Tuning a nanobody against a kiwifruit thaumatin-like protein

The surface this nanobody covered on the thaumatin-like protein of kiwifruit, Actinidia deliciosa, was a stretch of strands mixing aromatic and charged side chains, bordered by mostly polar loops and a bit of helix. All structures and effects here came from prediction, and real binding may differ.

The target sequence: ATFNIINNCPFTVWAAAVPGGGKRLDRGQNWIINPGAGTKGARVWPRTGCNFDGAGRGKCQTGDCNGLLQCQAFGQPPNTLAEYALNQFNNLDFFDISLVDGFNVAMEFSPTSGGCTRGIKCTADINGQCPNELRAPGGCNNPCTVFKTDQYCCNSGNCGLTNFSKFFKDRCPDAYSYPKDDQTSTFTCPAGTNYKVVFCP

The starting nanobody: EVKLVESGGGLVQPGGSLRLSCAASGFTFYLFDMGWYRQTPGKQRDLVADITTGGNTNYGDSVKGRFTISRDNTKNTVYLQMNSLKPEDTAVYYCAATPILRLDLTYWGQGTQVTVSS

Here is the predicted structure of the unmutated complex.
Amino acid sequence: ATFNIINNCPFTVWAAAVPGGGKRLDRGQNWIINPGAGTKGARVWPRTGCNFDGAGRGKCQTGDCNGLLQCQAFGQPPNTLAEYALNQFNNLDFFDISLVDGFNVAMEFSPTSGGCTRGIKCTADINGQCPNELRAPGGCNNPCTVFKTDQYCCNSGNCGLTNFSKFFKDRCPDAYSYPKDDQTSTFTCPAGTNYKVVFCP
Amino acid sequence: EVKLVESGGGLVQPGGSLRLSCAASGFTFYLFDMGWYRQTPGKQRDLVADITTGGNTNYGDSVKGRFTISRDNTKNTVYLQMNSLKPEDTAVYYCAATPILRLDLTYWGQGTQVTVSS
Repeated sequence: ATFNIINNCPFTVWAAAVPGGGKRLDRGQNWIINPGAGTKGARVWPRTGCNFDGAGRGKCQTGDCNGLLQCQAFGQPPNTLAEYALNQFNNLDFFDISLVDGFNVAMEFSPTSGGCTRGIKCTADINGQCPNELRAPGGCNNPCTVFKTDQYCCNSGNCGLTNFSKFFKDRCPDAYSYPKDDQTSTFTCPAGTNYKVVFCP
Repeated sequence: EVKLVESGGGLVQPGGSLRLSCAASGFTFYLFDMGWYRQTPGKQRDLVADITTGGNTNYGDSVKGRFTISRDNTKNTVYLQMNSLKPEDTAVYYCAATPILRLDLTYWGQGTQVTVSS
């Protein structure tokens, strides 16, 4: 598949992808990646407040992946996530926006081809309205990151909605607000669909 | 509540067959890859077989050709058909479920004992 990752923010975003690596995107710039058929557990996310040297080593305020420009692992929260799995059950792609690692940059994740039309946006002012307990430099943490309990992280699979997950869900109804949010938060397209991920749509 | 309940284990002679079942509940089954692992005392769990949501299978080298994994998404159940059993197949067999969108989270069953002895 083809993913077009676009920075429409008035500030520089260092896009990250696993698989894919990473790329600095100044305002209006894009990055095209081509994840293979069968890719799963995959993520695209924005990083902000980054400084990298000529060897691609440094640090980001949000979404930092062990100090590398070219991510080999997932980023440090807070970061808004585009998650996807390609060519899965019933020849479908599965995709979502997830706030389980918090929020840093507004995001759209939408199909661009093949008669699939349902996209996802999360564009509310989450940072400006973030509860004090969840505030972080450059973003708004999920309670799992802050409190690290099973109630919020759902490692056992026995968890439910909370006032904190309601905060996120009210503002971005199509995004995961907590780990068991599948019924309202996972979207599908036929396998072979192409996509865009737009920061600050 | 997530539950994975294995059944079908037992005592069998070398060369025999068993069929394990794992009934799943508490999650959206077709969003999860399913697998069977086995563990002998003092050792780590080894992959026996896995099956993706789309039906693609993968097998450990020691069981390839003898074991068959399958899944029924309408019954939320994964199966392991074990043929030509050998004493080295003796282990506790565990069902595992991994979300296709969050590979860092795996749910486990309690296991079922398989014993192969003459």

Residues are numbered sequentially along each chain, without an antibody scheme. Of the nanobody's three binding loops, CDR1 laid Tyr30 and Leu31 against the target's Phe94, CDR2 brought Thr53 to the target's Gln88 and Phe89, and CDR3 set Ile100 and Leu101 on the strands. Each design added a mutation to the baseline, the best sequence up to that point.

The first mutation was G54A in CDR2, where glycine only grazed the target's Phe89. In the prediction, G54A likely favored complex formation, and it joined the baseline. The new methyl group rested against the target's Gln88. That packing may explain the gain, perhaps along with a less flexible backbone.

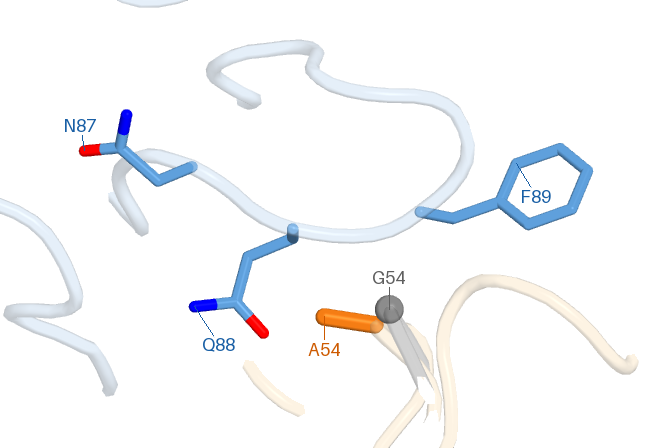
G54A beside target Asn87, Gln88 and Phe89, with the old side chain gray, the new one orange and target residues blue. Only one of the repeated predictions is pictured each time, with dashes for its possible hydrogen bonds; the text follows the consensus of the predictions, so the two can differ.

A54R replaced that alanine, which touched the target's Gln88, with a long, charged side chain. Carrying A54R, the binder was predicted to bind much like the baseline, so alanine stayed. Arginine kept the contact and hydrogen-bonded to the target's Asn87 and Asn91, but contacts with target Asn158 and Lys180 disappeared elsewhere, possibly cancelling any benefit.

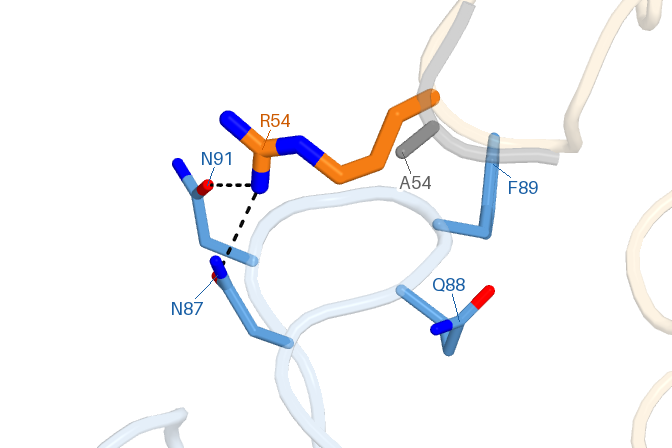
A54R with target Asn87, Gln88, Phe89 and Asn91.

R102I removed a CDR3 arginine that formed a salt bridge with the target's Asp101 while sitting near its positively charged Arg43. Computed binding after R102I was tentatively unchanged, and the mutation was not kept. Isoleucine lay against target Gly41, Arg43, Phe74 and Glu83, while the binder's Leu101 lost some packing. Gains and losses may have balanced out.

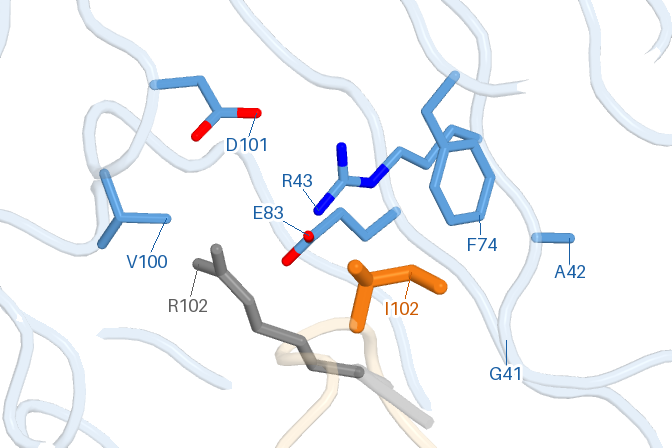
R102I with target Gly41, Arg43, Phe74, Glu83 and Asp101.

Y107L changed a CDR3 tyrosine that leaned on the target's Ser156 and Gly157. For Y107L, the model expected binding to hold. Leucine found no lasting contact, which suggested that the ring contributed little, although a new salt bridge from binder Arg102 to target Glu83 may have compensated. Tyrosine remained.

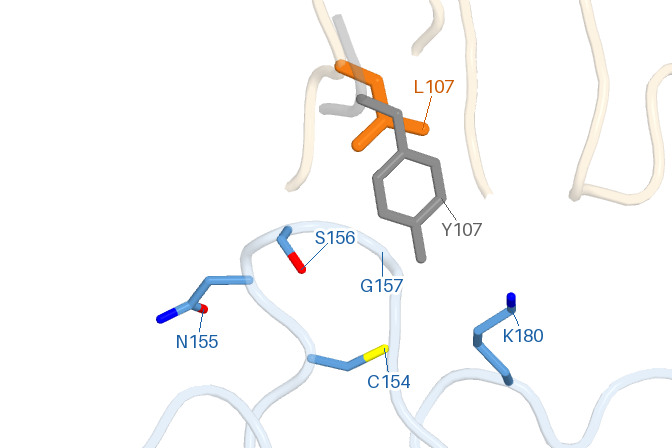
Y107L near the target loop from Cys154 to Gly157.

L101M altered the CDR3 leucine nestled among the target's Glu83, Tyr84, Ala85 and Phe94. The mutation was expected to improve binding slightly, and it was carried forward with G54A. Methionine kept those neighbors and also reached target Phe95, while binder Thr28 gained a hydrogen bond to target Asp182. A longer, more flexible nonpolar chain probably fitted the strands a little better.

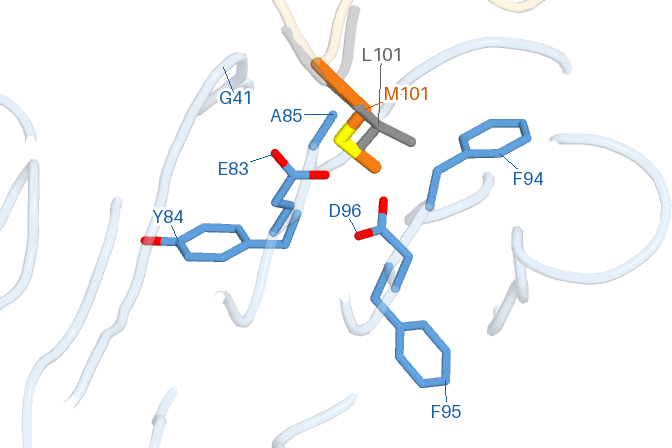
L101M among target Glu83, Tyr84, Ala85, Phe94 and Phe95.

T28I took away the CDR1 hydroxyl group of the threonine now hydrogen-bonded to the target's Asp182. Introduced into the binder, it left the predicted affinity about the same and was set aside. Isoleucine simply rested against the aspartate, so the hydrogen bond appeared dispensable.

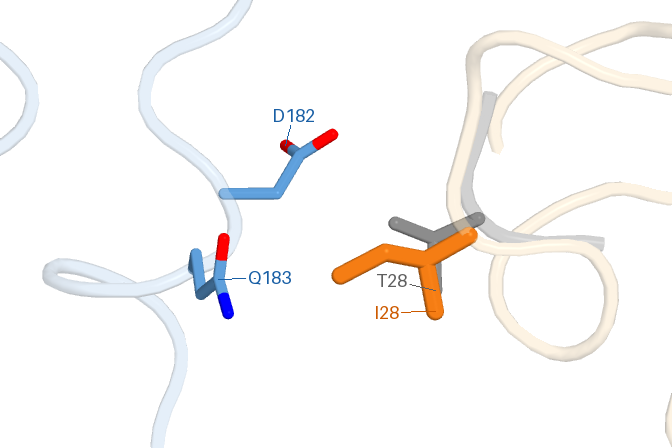
T28I beside target Asp182 and Gln183.

L105H put a polar ring in place of the CDR3 leucine touching the target's Asn155. As modelled, L105H likely left complex formation unaffected, and leucine stayed. Histidine still lay against that asparagine and added a hydrogen bond to its backbone. This polar loop seemed to accept either side chain.

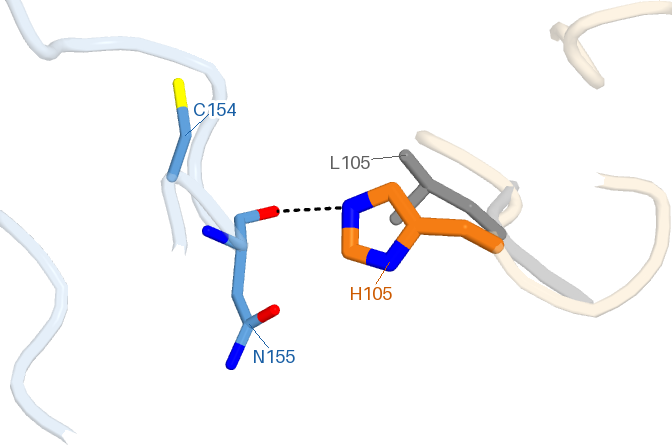
L105H beside target Cys154 and Asn155.

A54S added a hydroxyl to the alanine next to the target's Gln88. With A54S, the nanobody was predicted to bind like the baseline, which stood. Serine made the same contact, and its similar size probably made it an even exchange.

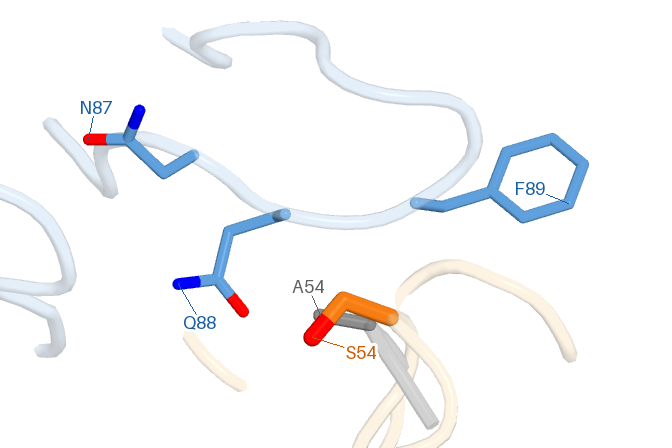
A54S with target Asn87, Gln88 and Phe89.

A54R then came up again, replacing the alanine against the target's Gln88 in a binder that now carried Met101. Predicted binding was tentatively reduced, and the design was dropped. Arginine again hydrogen-bonded to target Asn87 and Asn91, but the binder's Thr28, Asn73 and Met101 lost their contacts with target Asp182, Phe89 and Ala85, respectively. Making room for arginine may have shifted the binder, at a cost that depended on the rest of the sequence.

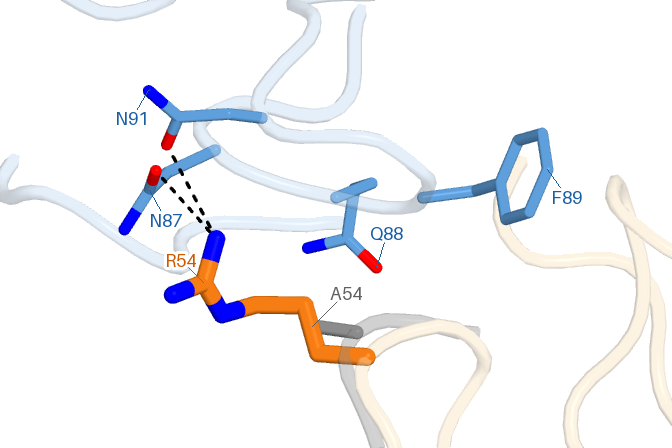
A54R in the Met101 binder, with target Asn87, Gln88, Phe89 and Asn91.

T53Y replaced a CDR2 threonine that hydrogen-bonded to the target's Gln88 and to the backbone of its Phe89, while also nestling against that phenylalanine. For T53Y, the model expected binding to fall sharply, so threonine was retained. Tyrosine still touched the phenylalanine but made neither hydrogen bond, and binder Ala54 came away from target Gln88. The ring was probably too large for this close polar fit.

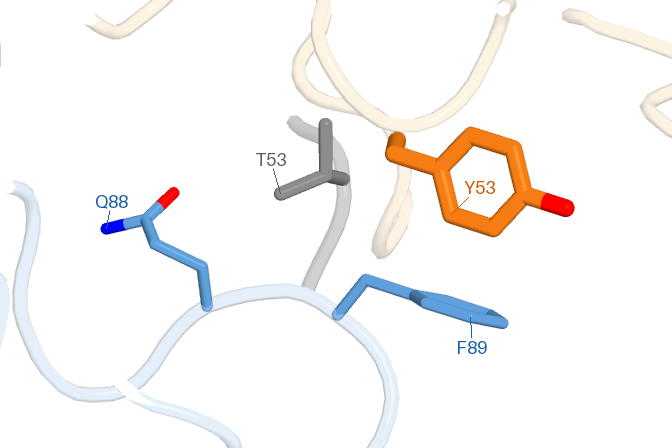
T53Y beside target Gln88 and Phe89.

R102Y removed the binder's positive charge near the target's Arg43. It was expected to leave binding as it was, and the baseline did not change. Tyrosine settled against target Phe74. Since isoleucine had fared similarly, repulsion between the arginines was apparently not holding the design back.

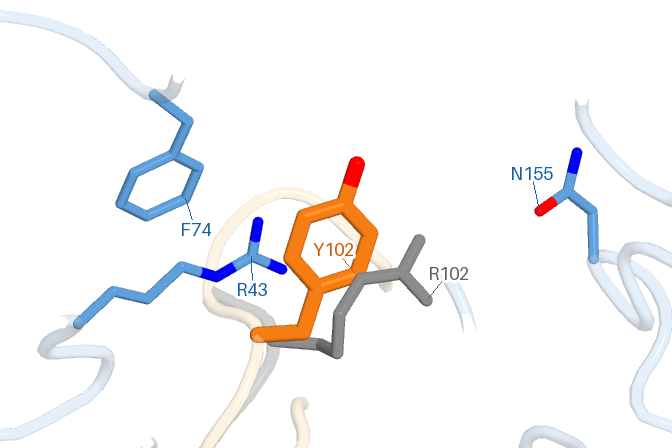
R102Y with target Arg43, Phe74 and Asn155.

A54H placed a ring where alanine met the target's Gln88. In the binder, it gave a compromised predicted affinity and was discarded. Histidine kept that contact and hydrogen-bonded to the glutamine's backbone, while binder Leu105 left target Asn155. As with arginine, added bulk seemed to cost at least as much as new hydrogen bonding returned.

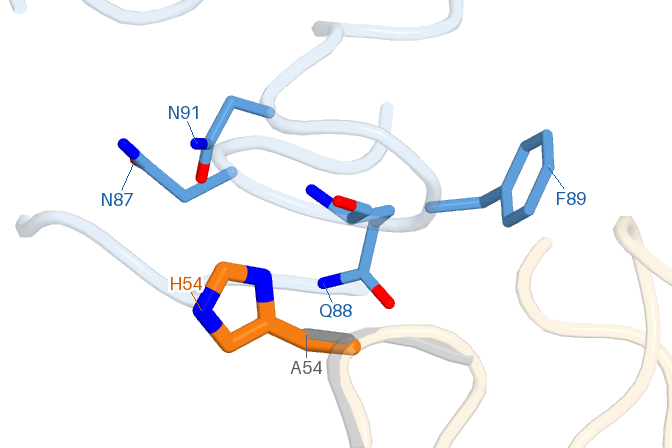
A54H with target Asn87, Gln88, Phe89 and Asn91.

M101G removed the side chain lying across the target's Glu83, Tyr84, Ala85, Phe94 and Phe95. By the prediction, M101G likely disfavored complex formation strongly, and methionine stayed. The binder could not be placed reliably, so there were no new contacts to interpret. Lost nonpolar packing and a floppier CDR3 were plausible causes.

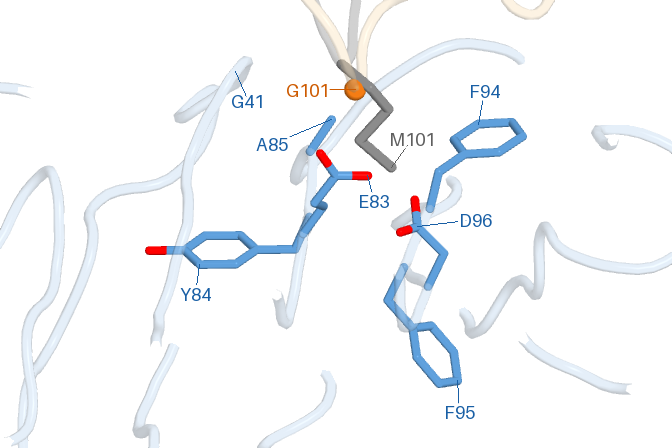
M101G with target Glu83, Tyr84, Ala85, Phe94 and Phe95.

L105S shortened the leucine resting on the target's Asn155. Carrying L105S, the binder was expected to bind slightly worse than the baseline, which was kept. Serine made no stable contact, and binder Tyr107 lost target Ser156 and Gly157, even as binder Arg102 gained salt bridges. Leucine and histidine may both have offered a reach that serine lacked.

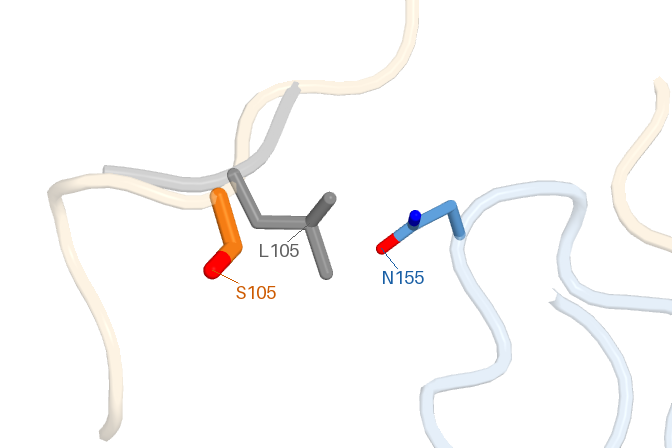
L105S near target Asn155.

I100L moved the branch point of a CDR3 isoleucine that touched the target's Ala85, Gln88 and Phe94 and shared a backbone hydrogen bond with its Gly41. Modelled binding after I100L was tentatively unchanged, so isoleucine remained. Leucine kept everything except the phenylalanine contact, and binder Met101 slipped off target Phe95. The site seemed to tolerate a different nonpolar shape of the same size.

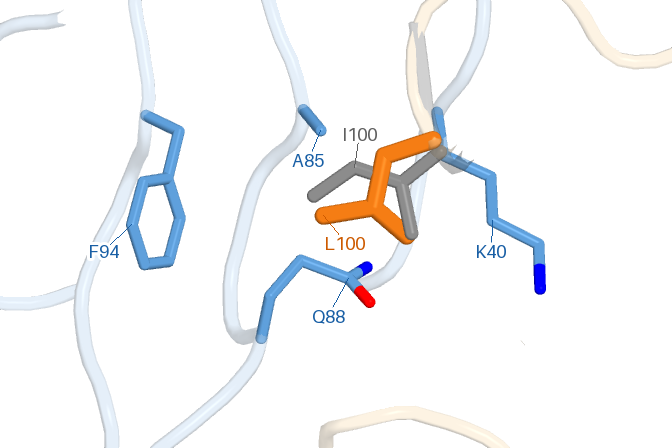
I100L with target Lys40, Ala85, Gln88 and Phe94.

I100E put a negative charge where that isoleucine met the target's Ala85, Gln88 and Phe94. Here the model expected binding to fall steeply, and the mutation was rejected. Glutamate made the same contacts as leucine had, while CDR1 lost its hold on target Lys180 and Asp182. The likely problem was the cost of stripping water from a carboxylate in largely nonpolar surroundings.

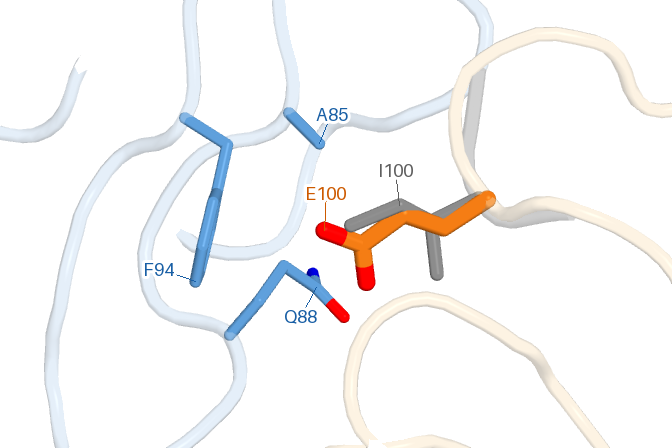
I100E with target Ala85, Gln88 and Phe94.

I100D swapped the same isoleucine, with the same target neighbors, for a shorter acid. It was expected to weaken binding greatly and was not kept. Aspartate retained the backbone bond to target Gly41 and touched its Ala85 and Gln88, but the binder's Gly26, Thr28 and Thr53 lost hydrogen bonding. Similar results for both acids pointed to charge more than length.

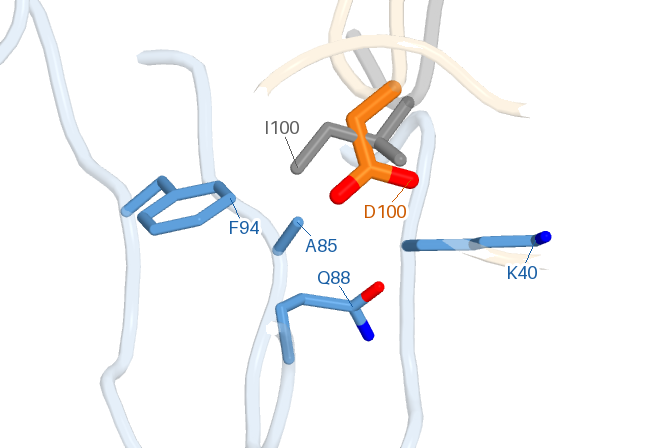
I100D with target Lys40, Ala85, Gln88 and Phe94.

P99H replaced a CDR3 proline that had no consistent contact with the target. Introduced into the binder, P99H gave a slightly improved predicted affinity and entered the baseline. Histidine hydrogen-bonded to the target's Asp182 in place of binder Thr28, and the backbone of binder Val2 bonded to target Asn158. The binder's Leu103 and Leu105 lost target Lys40 and Asn155, respectively. Giving the aspartate a partner from a previously idle position may have narrowly outweighed those losses.

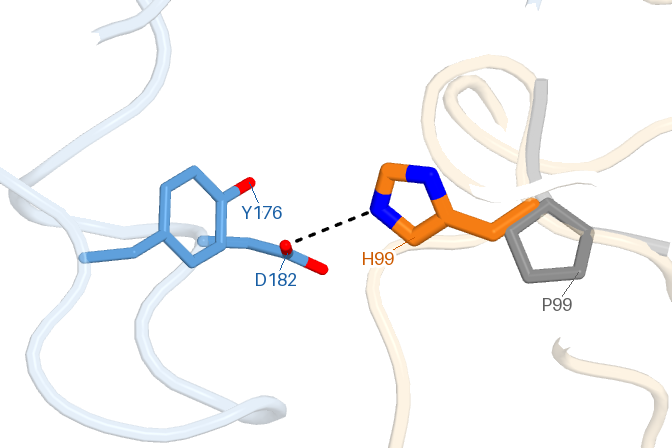
P99H beside target Tyr176 and Asp182.

T106Q lengthened a CDR3 threonine that only brushed the target's Asn155. In the model, T106Q likely left complex formation unaffected, and it was not adopted. Glutamine made the same glancing contact, suggesting that this position lay at the margin of the interface.

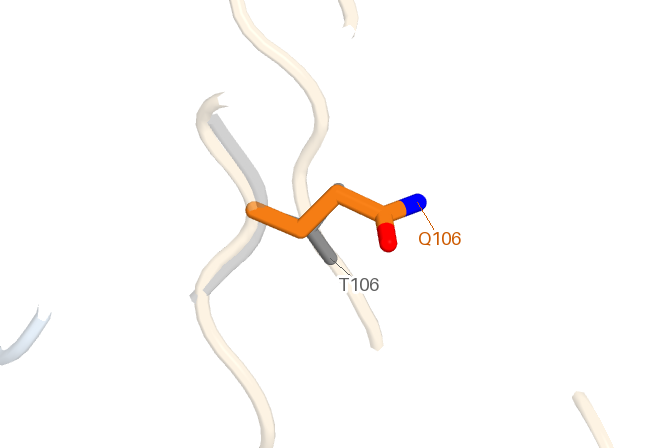
T106Q, with no target residue close enough to be drawn.

The best design overall combined G54A, L101M and P99H, and was predicted to bind far better than the starting nanobody.

Its sequence: EVKLVESGGGLVQPGGSLRLSCAASGFTFYLFDMGWYRQTPGKQRDLVADITTAGNTNYGDSVKGRFTISRDNTKNTVYLQMNSLKPEDTAVYYCAATHIMRLDLTYWGQGTQVTVSS

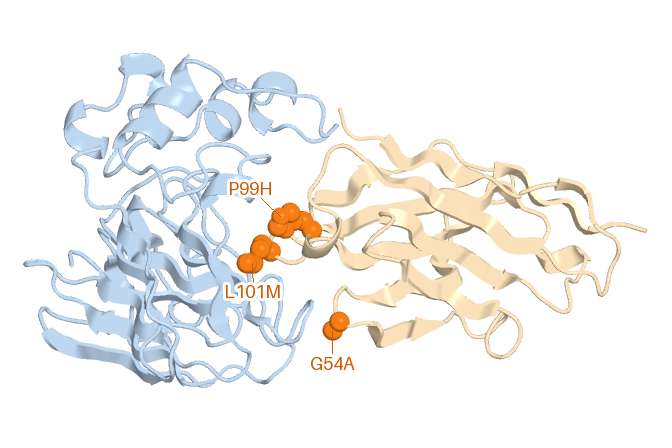
The whole final complex, with the target pale blue, the binder pale orange and the side chains changed by G54A, L101M and P99H as orange spheres.

The predictions favored a binder that covered the target's strands around Ala85 and Phe94 with sizeable nonpolar side chains: isoleucine or leucine at binder position 100, and methionine, slightly ahead of leucine, at 101. Against the target's Gln88 and Phe89, they favored a compact CDR2, with a hydrogen-bonding threonine at 53 and alanine or serine at 54. Histidine at binder position 99, facing the target's Asp182, added a little. The binder's Tyr30 and Leu31 also lay on target Phe94, and its Asp33 paired with target Lys40, but none of these was tested by mutation.

The changes to avoid, by these predictions, were above all an acid at binder position 100, glycine at 101 and tyrosine at 53, followed by bulky residues at 54 and, mildly, serine at 105. Binder positions 28, 102, 106 and 107 tolerated the mutations tried without gaining from them. Extra hydrogen bonds at the edges often brought no predicted benefit, so preserving the nonpolar center and the close CDR2 fit came first.